A binder for this site on the target, a nonstructural protein, faced a mixed chemical problem. Nonpolar side chains on the target's strands lay among small polar groups, and the adjoining helices and loops carried both acids and bases. A helical minibinder had to cover this surface while making up for the water it displaced from the polar groups.

Target sequence: MSNKVLVSVYDKVAGLYSPVMTEVNTDSAIRNFKLGAKQNAQISACPQDYELHLICSMDDETGLVFRSTEEQSAPICLFKAVDLFSAE

Starting binder: SMSKEEKRKQIAEFEKIMAVLAGQMDAVLARIIKLREELAKAELQAEGGVPGAQERIKELEAEIKRLEGIYQELQNAYFARAKIVVRLKRELAQ

Structure prediction before any mutation:
Amino acid sequence: MSNKVLVSVYDKVAGLYSPVMTEVNTDSAIRNFKLGAKQNAQISACPQDYELHLICSMDDETGLVFRSTEEQSAPICLFKAVDLFSAE
Amino acid sequence: SMSKEEKRKQIAEFEKIMAVLAGQMDAVLARIIKLREELAKAELQAEGGVPGAQERIKELEAEIKRLEGIYQELQNAYFARAKIVVRLKRELAQ
């Protein structure tokens, strides 16, 4: 059984999500976000403005998706960029 | 082969189980996220040389790994049933 997660970087100032990305799991998504954020000058300069959010999970055999069973549930914040930077 | 009534009953049963699994997945993920916040704090403390911080990191990493395993098991159980529900609904529409 193989699953994917659909994630996006939320820019809190713009109020916008980046294009959706697929990852094999949330651990992989967080790891890649950490690496990318450290290499991204805008995120590194203003880490308080950026979060990695989980949009949904998907079963890649069937294309079925899972989100929280609560109606109107928002994407889930998986990791905040501020947590990468000890100076801030 | 299942009758149409048997298919409807199985769908209803699986959808009830899937709702329970989804609630459990939400709860486990919320705890993983909270623990990752604590891990980030412990990592900063270890960089600052705080005694005990390395032990705290090991404890947090072990618990997160355990919960990630549980989350994966719940997700697999959810999608296994979802796959069957989709197939049965398609058969009922024929």

All structures and effects were computed, not measured, each effect coming from a comparison of predicted interfaces. Each mutant was made from the running best, initially the starting binder, and every mutation was in the binder.

## Mutant 1: I33Q

The first mutation, I33Q, replaced a helix 1 isoleucine that rested against target strand residue L78. It was predicted to hurt binding and was not kept. The mutant could not be placed on the target with confidence, so its contacts were unknown, but a polar amide was plausibly a poor partner for leucine.

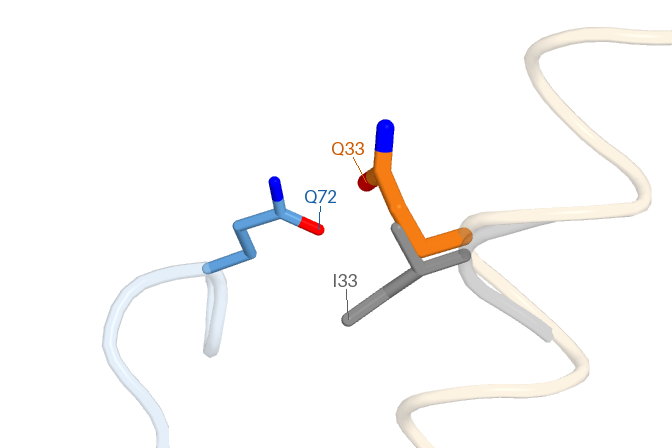
I33Q near target Q72, with the old binder laid onto the new pose, the old side chain in gray, the new in orange and the target in blue. These views use one predicted model apiece and draw its polar contacts as dashes; only those that persist from model to model count as bonds in the text.

## Mutant 2: M25I

M25, also in helix 1, lay against the ring of target F66. Scoring placed M25I far above the running best in predicted binding, and the mutation was carried forward. Isoleucine touched the same ring, while binder A40 and Q75 lost their packing against target D83 and N3, respectively. These contacts did not explain the gain, although a stiffer, branched side chain may have fitted the ring at a lower cost in flexibility.

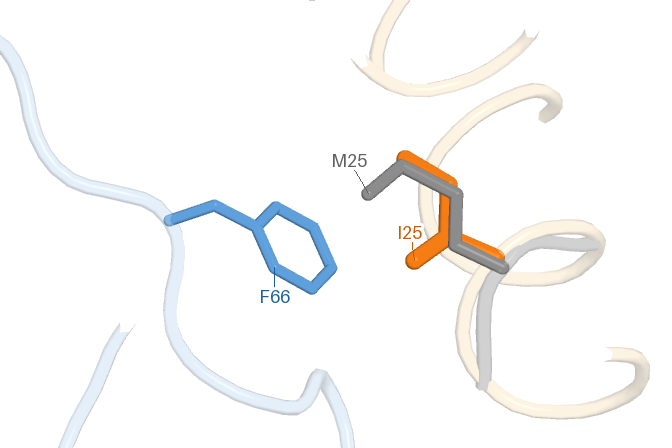
M25I beside target F66.

## Mutant 3: N76I and F79Y

N76I and F79Y altered helix 2. N76 had touched target M1 and hydrogen-bonded to N3, while binder F79 sat in a pocket formed by target N3, M58, D59, L64, V65 and F66. Versus the running best, this mutant was predicted to be much the weaker binder, and it was discarded. No reliable pose emerged. Losing the amide's hydrogen bond or burying a hydroxyl could each have been responsible.

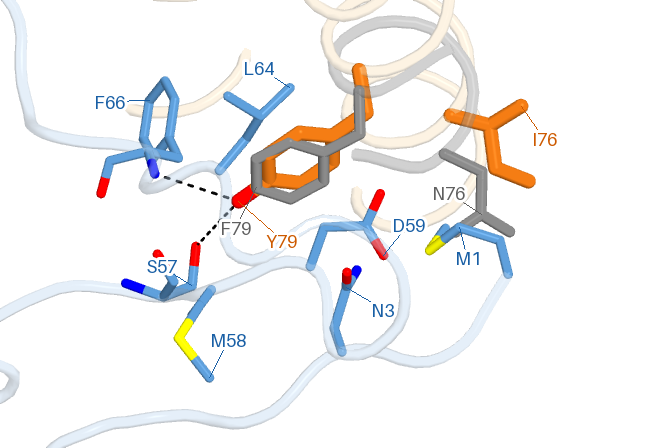
N76I and F79Y with target M1, N3, S57, M58, D59, L64 and F66.

## Mutant 4: Y71F

Y71F removed the hydroxyl from a helix 2 tyrosine that only grazed target L54. In this binder, the mutation reduced predicted binding, and tyrosine was retained. F71 made no consistent contact with the target. So small a change in contacts explained little, though the position may have preferred a side chain able to donate a hydrogen bond.

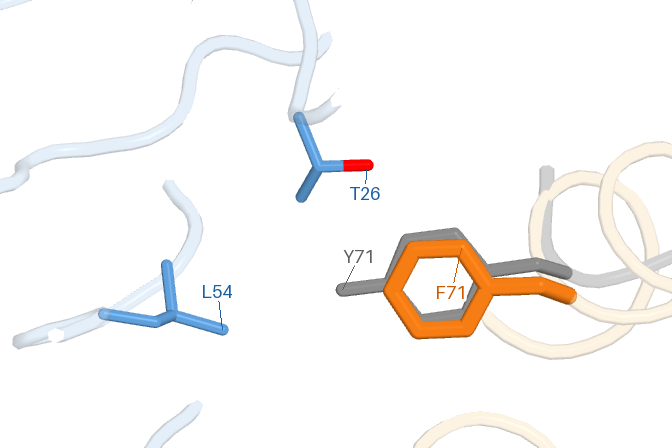
Y71F with target T26 and L54.

## Mutant 5: F79L

F79L put a smaller, aliphatic residue in place of the binder ring enclosed by target N3, M58, D59 and L64 to F66. According to the structural model, it greatly decreased binding, and it was set aside. The complex had no dependable geometry. Because leucine is also nonpolar, the pocket probably required the size and flat shape of phenylalanine as well as its hydrophobicity.

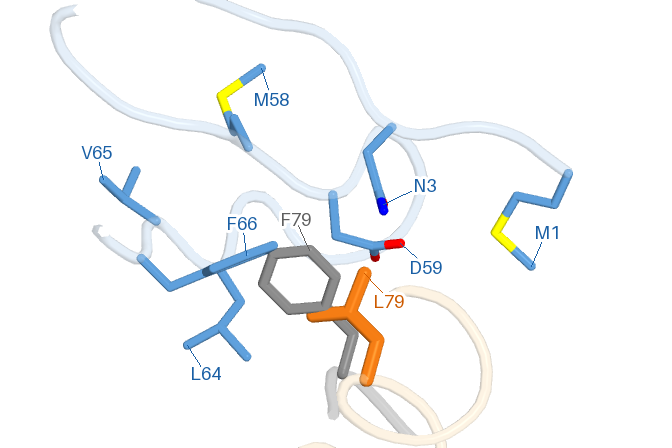
F79L among target M1, N3, M58, D59, L64, V65 and F66.

## Mutant 6: R36Q

The next mutation, R36Q, neutralized a helix 1 arginine that lay against target helix residues D27 and I30 and formed a salt bridge with the former. It was predicted to help binding greatly and joined M25I in the running best. Q36 hydrogen-bonded to D27 and still touched I30. Elsewhere, binder I64 now met target D27, and binder E68 reached target N25 and bonded to the D27 backbone. The shorter side chain may have let helix 2 settle closer, more than repaying the lost salt bridge.

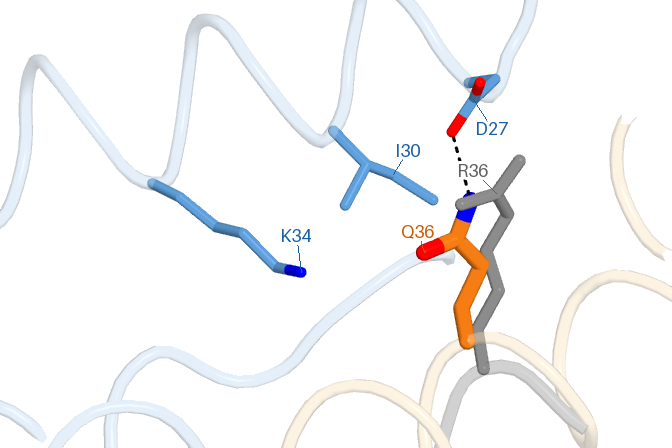
R36Q with target D27, I30 and K34.

## Mutant 7: Q72S

Q72S shortened a helix 2 glutamine that leaned on target N3. Scoring placed its predicted binding about level with the running best, which stayed unchanged. Serine scarcely reached N3, suggesting that the glutamine's side-chain contact had contributed little.

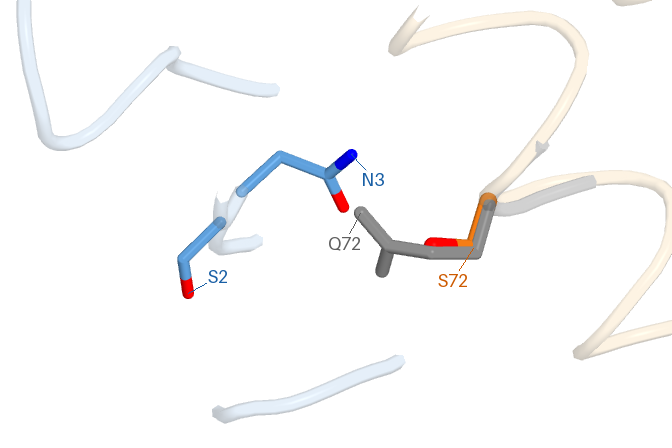
Q72S with target S2 and N3.

## Mutant 8: A22I and L44S

A22I and L44S lay far apart on helix 1, where A22 touched target F66 and L44 covered target L84, F85, S86 and A87. Against the running best, the pair was expected to bind far more weakly, and neither mutation was kept. I22 still met F66, whereas S44 only brushed S86 and A87. Lost nonpolar cover at the target's C-terminal end was a likely cause, though crowding at position 22 could have contributed.

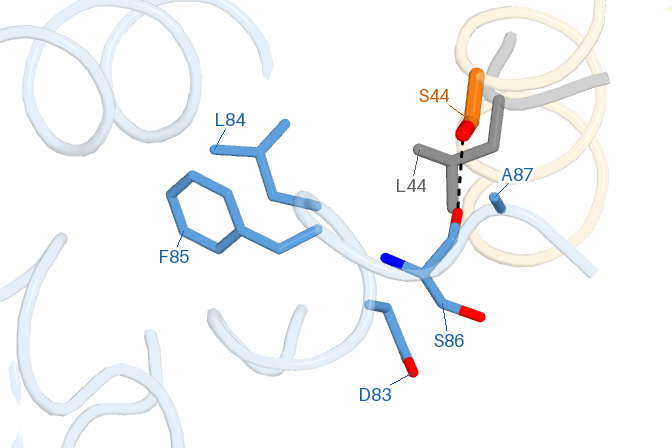
L44S beside target D83 to A87.

## Mutant 9: I33L

I33L exchanged the isoleucine facing target L78 for its isomer. In this binder, the change did not appreciably alter computed binding, and isoleucine stayed. L33 preserved the contact with L78. Taken with I33Q, this implied that nonpolar character mattered more here than the position of the branch.

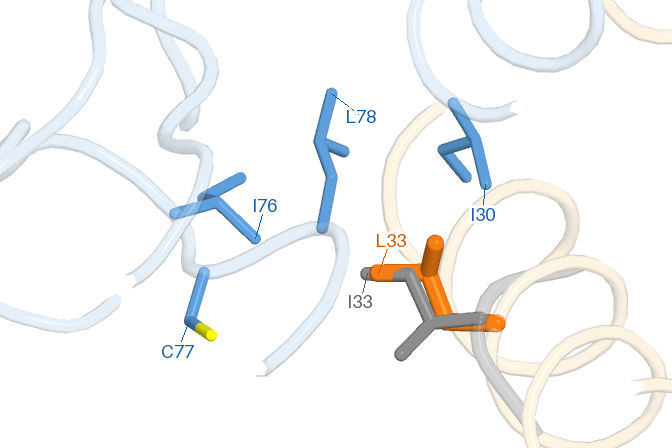
I33L with target I30, I76, C77 and L78.

## Mutant 10: D26F and Q72N

D26F and Q72N changed a residue in each helix. D26 had rested on target loop residue S68 and hydrogen-bonded to S68 and T69, including the T69 backbone, while binder Q72 touched target N3. The structural model indicated a large decrease in binding, and the mutant was dropped. Its placement was uncertain. Since position 72 had tolerated serine, suspicion fell on the phenylalanine, which could not replace the aspartate's hydrogen bonds, but D26F was not tested alone.

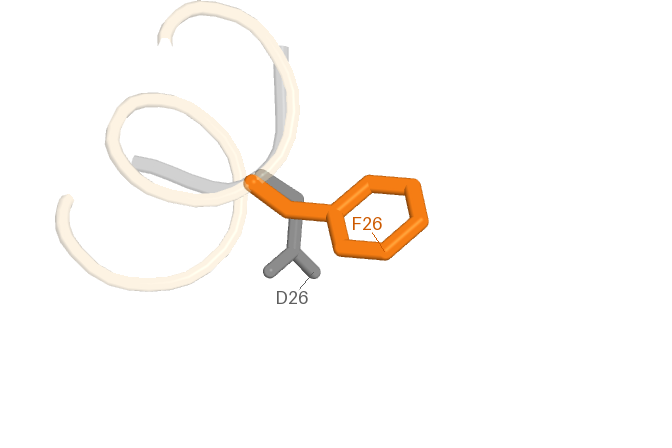
D26F, with the old binder laid onto the new pose and no target residue near enough to draw.

## Mutant 11: Y71E

Y71E introduced an acid in place of the tyrosine, which in the running best now lay against target T26. It was predicted to hurt binding and was not adopted. E71 found no stable partner. Binder Q75 gained a hydrogen bond to target N3, but binder L29, I64 and E68 lost their packing on target I76, D27 and N25, respectively, and E68 came close to the like charge of D27. Additional negative charge probably suited this already acidic region poorly.

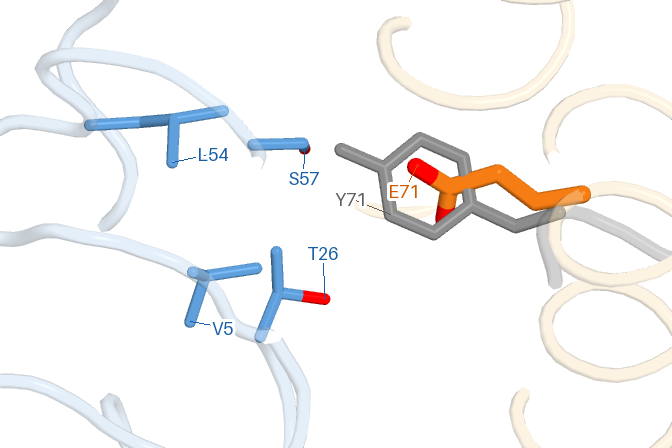
Y71E with target V5, T26, L54 and S57.

## Mutant 12: F79H and K83H

F79H and K83H placed histidines on successive turns of helix 2, replacing the phenylalanine in the pocket around target M58 and L64 and a lysine resting on target T62. Scoring put the mutant far below the running best in predicted binding, and it was rejected. Of the pocket residues, H79 retained only F66, and it hydrogen-bonded to the backbone of target R67 and S68. H83 touched target T62 and L64. Binder A22 and I25 came away from F66, and binder Y71 from target T26. The polar ring appeared to have left the pocket and disturbed the surrounding packing, although the two mutations' effects were not separated.

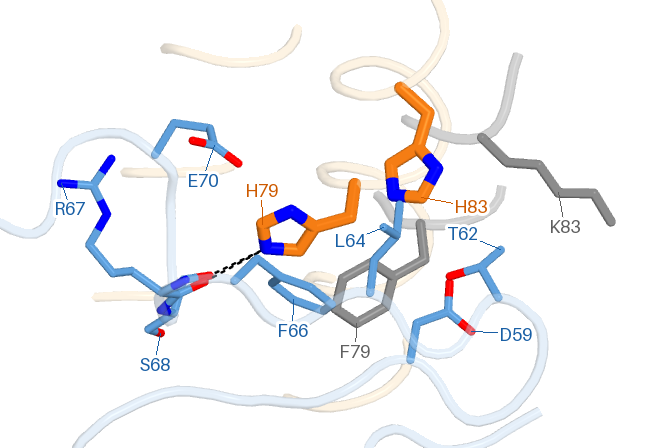
F79H and K83H with target D59, T62, L64, F66, R67, S68 and E70.

## Mutant 13: A22Q

A22Q enlarged the helix 1 alanine beside target F66. According to the structural model, it decreased binding, so alanine remained. Q22 touched target F66 and T69 and hydrogen-bonded to the R67 backbone, but binder Y71 lost contact with target T26. The longer side chain may have gained its local contacts at the expense of the overall fit.

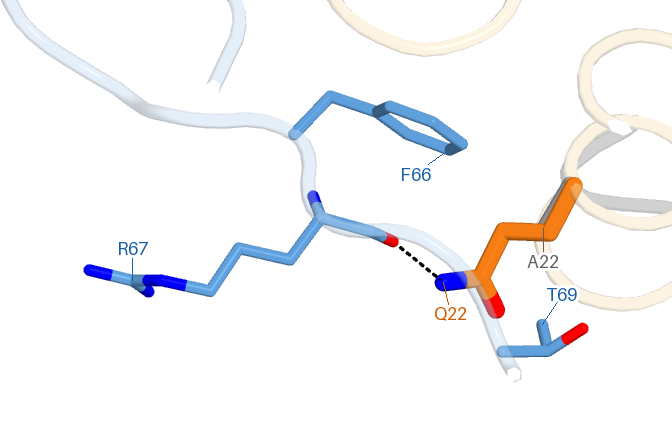
A22Q with target F66, R67 and T69.

## Mutant 14: L29V and K83H

L29V shortened a helix 1 leucine lying on target strand residue I76, and K83H again replaced the lysine at target T62. In this binder, the pair sharply reduced predicted binding and was not carried forward. No trustworthy pose was obtained. Valine may have been too short to reach I76, but neither mutation was examined alone, so the loss could not be assigned.

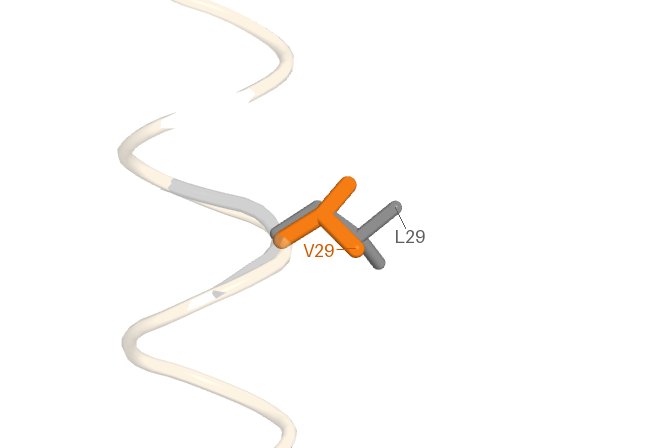
L29V, with the old binder overlaid on the new pose and no target residue within drawing distance.

## Mutant 15: D26L and E37D

D26L removed the aspartate bonded to target S68 and T69, while E37D shortened a helix 1 glutamate in marginal contact with target D83. Modelled binding decreased greatly, and the running best stood. The new contacts could not be established. As E37 had offered so little contact, loss of the hydrogen bonds at position 26 was the likelier cause, in keeping with the mutant containing D26F.

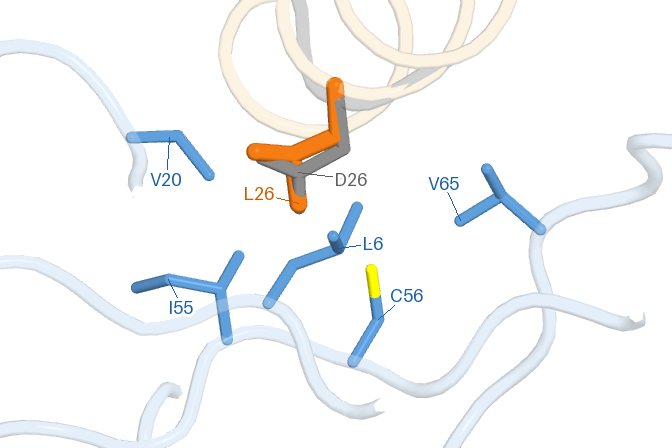
D26L with target L6, V20, I55, C56 and V65, the old binder laid onto the new pose.

## Mutant 16: Y71R and Q75L

Y71R and Q75L replaced helix 2 neighbors, the tyrosine against target T26 and a glutamine hydrogen-bonded to target S57. Together they were predicted to help binding, and both entered the running best. R71 took over the bond to S57, while L75 nestled against target N3, S57 and F66. Binder E68 gained packing on target T26 and a bond to its backbone, and the backbone of binder Q72 bonded to target N3. The pair seemingly kept S57 satisfied while extending nonpolar cover of F66, though neither mutation could be credited alone.

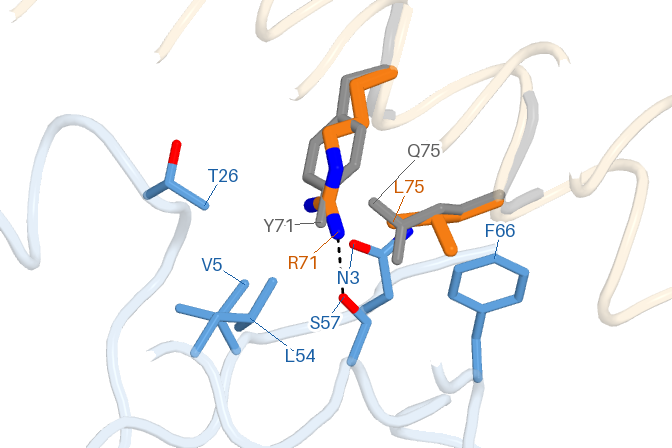
Y71R and Q75L with target N3, V5, T26, L54, S57 and F66.

## Mutant 17: F79L and K83T

F79L and K83T replaced the ring in the pocket around target M58 and L64 and the lysine beside target T62. Scoring placed predicted binding far below the running best, and the mutant was discarded. The binder adopted a different pose, with L79 against target V9, G36 and I43 and its backbone bonded to N40. T83 hydrogen-bonded to target N40, bonded through its backbone to Q42, and touched Q42, I43 and Y50. Given the earlier result for F79L alone, loss of the aromatic anchor probably accounted for much of the decline.

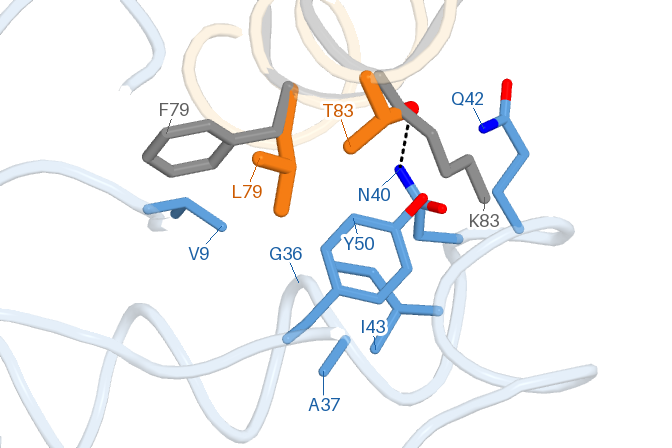
F79L and K83T with target V9, G36, A37, N40, Q42, I43 and Y50, the old binder laid onto the new pose.

## The resulting interface

The best design overall carried M25I, R36Q, Y71R and Q75L, and its predicted binding was far better than that of the starting binder.

Final binder: SMSKEEKRKQIAEFEKIMAVLAGQIDAVLARIIKLQEELAKAELQAEGGVPGAQERIKELEAEIKRLEGIRQELLNAYFARAKIVVRLKRELAQ

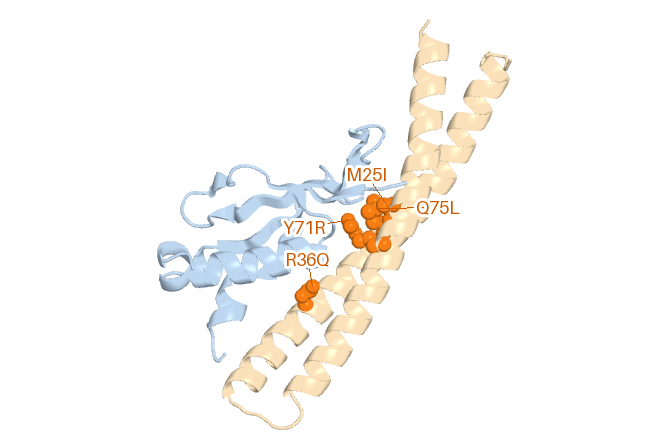
The final complex, with the target in pale blue, the binder in pale orange and the side chains that differ from the start as orange spheres.

The predictions favored a nonpolar core on the target's strands. Its clearest requirement was phenylalanine at binder position 79, since every mutant lacking it fared far worse. Binder A22, I25, L75 and Y78 gathered around target F66, with a small residue preferred at 22 and isoleucine over methionine at 25. Position 33 accepted either isoleucine or leucine against target L78. Binder L29, L44, N76 and K83 also seemed worth retaining, although they were changed only in double mutants.

Around that core, the predictions favored well-placed hydrogen bonds: binder D26 to the target loop at T69, glutamine rather than arginine at 36 for target D27, and R71, accompanied by L75, for target S57. Position 72 tolerated shortening to serine. The changes to avoid were a smaller or more polar residue at 79, a polar amide at 33, added bulk at 22, an acid or phenylalanine at 71 and, less certainly, a nonpolar side chain at 26.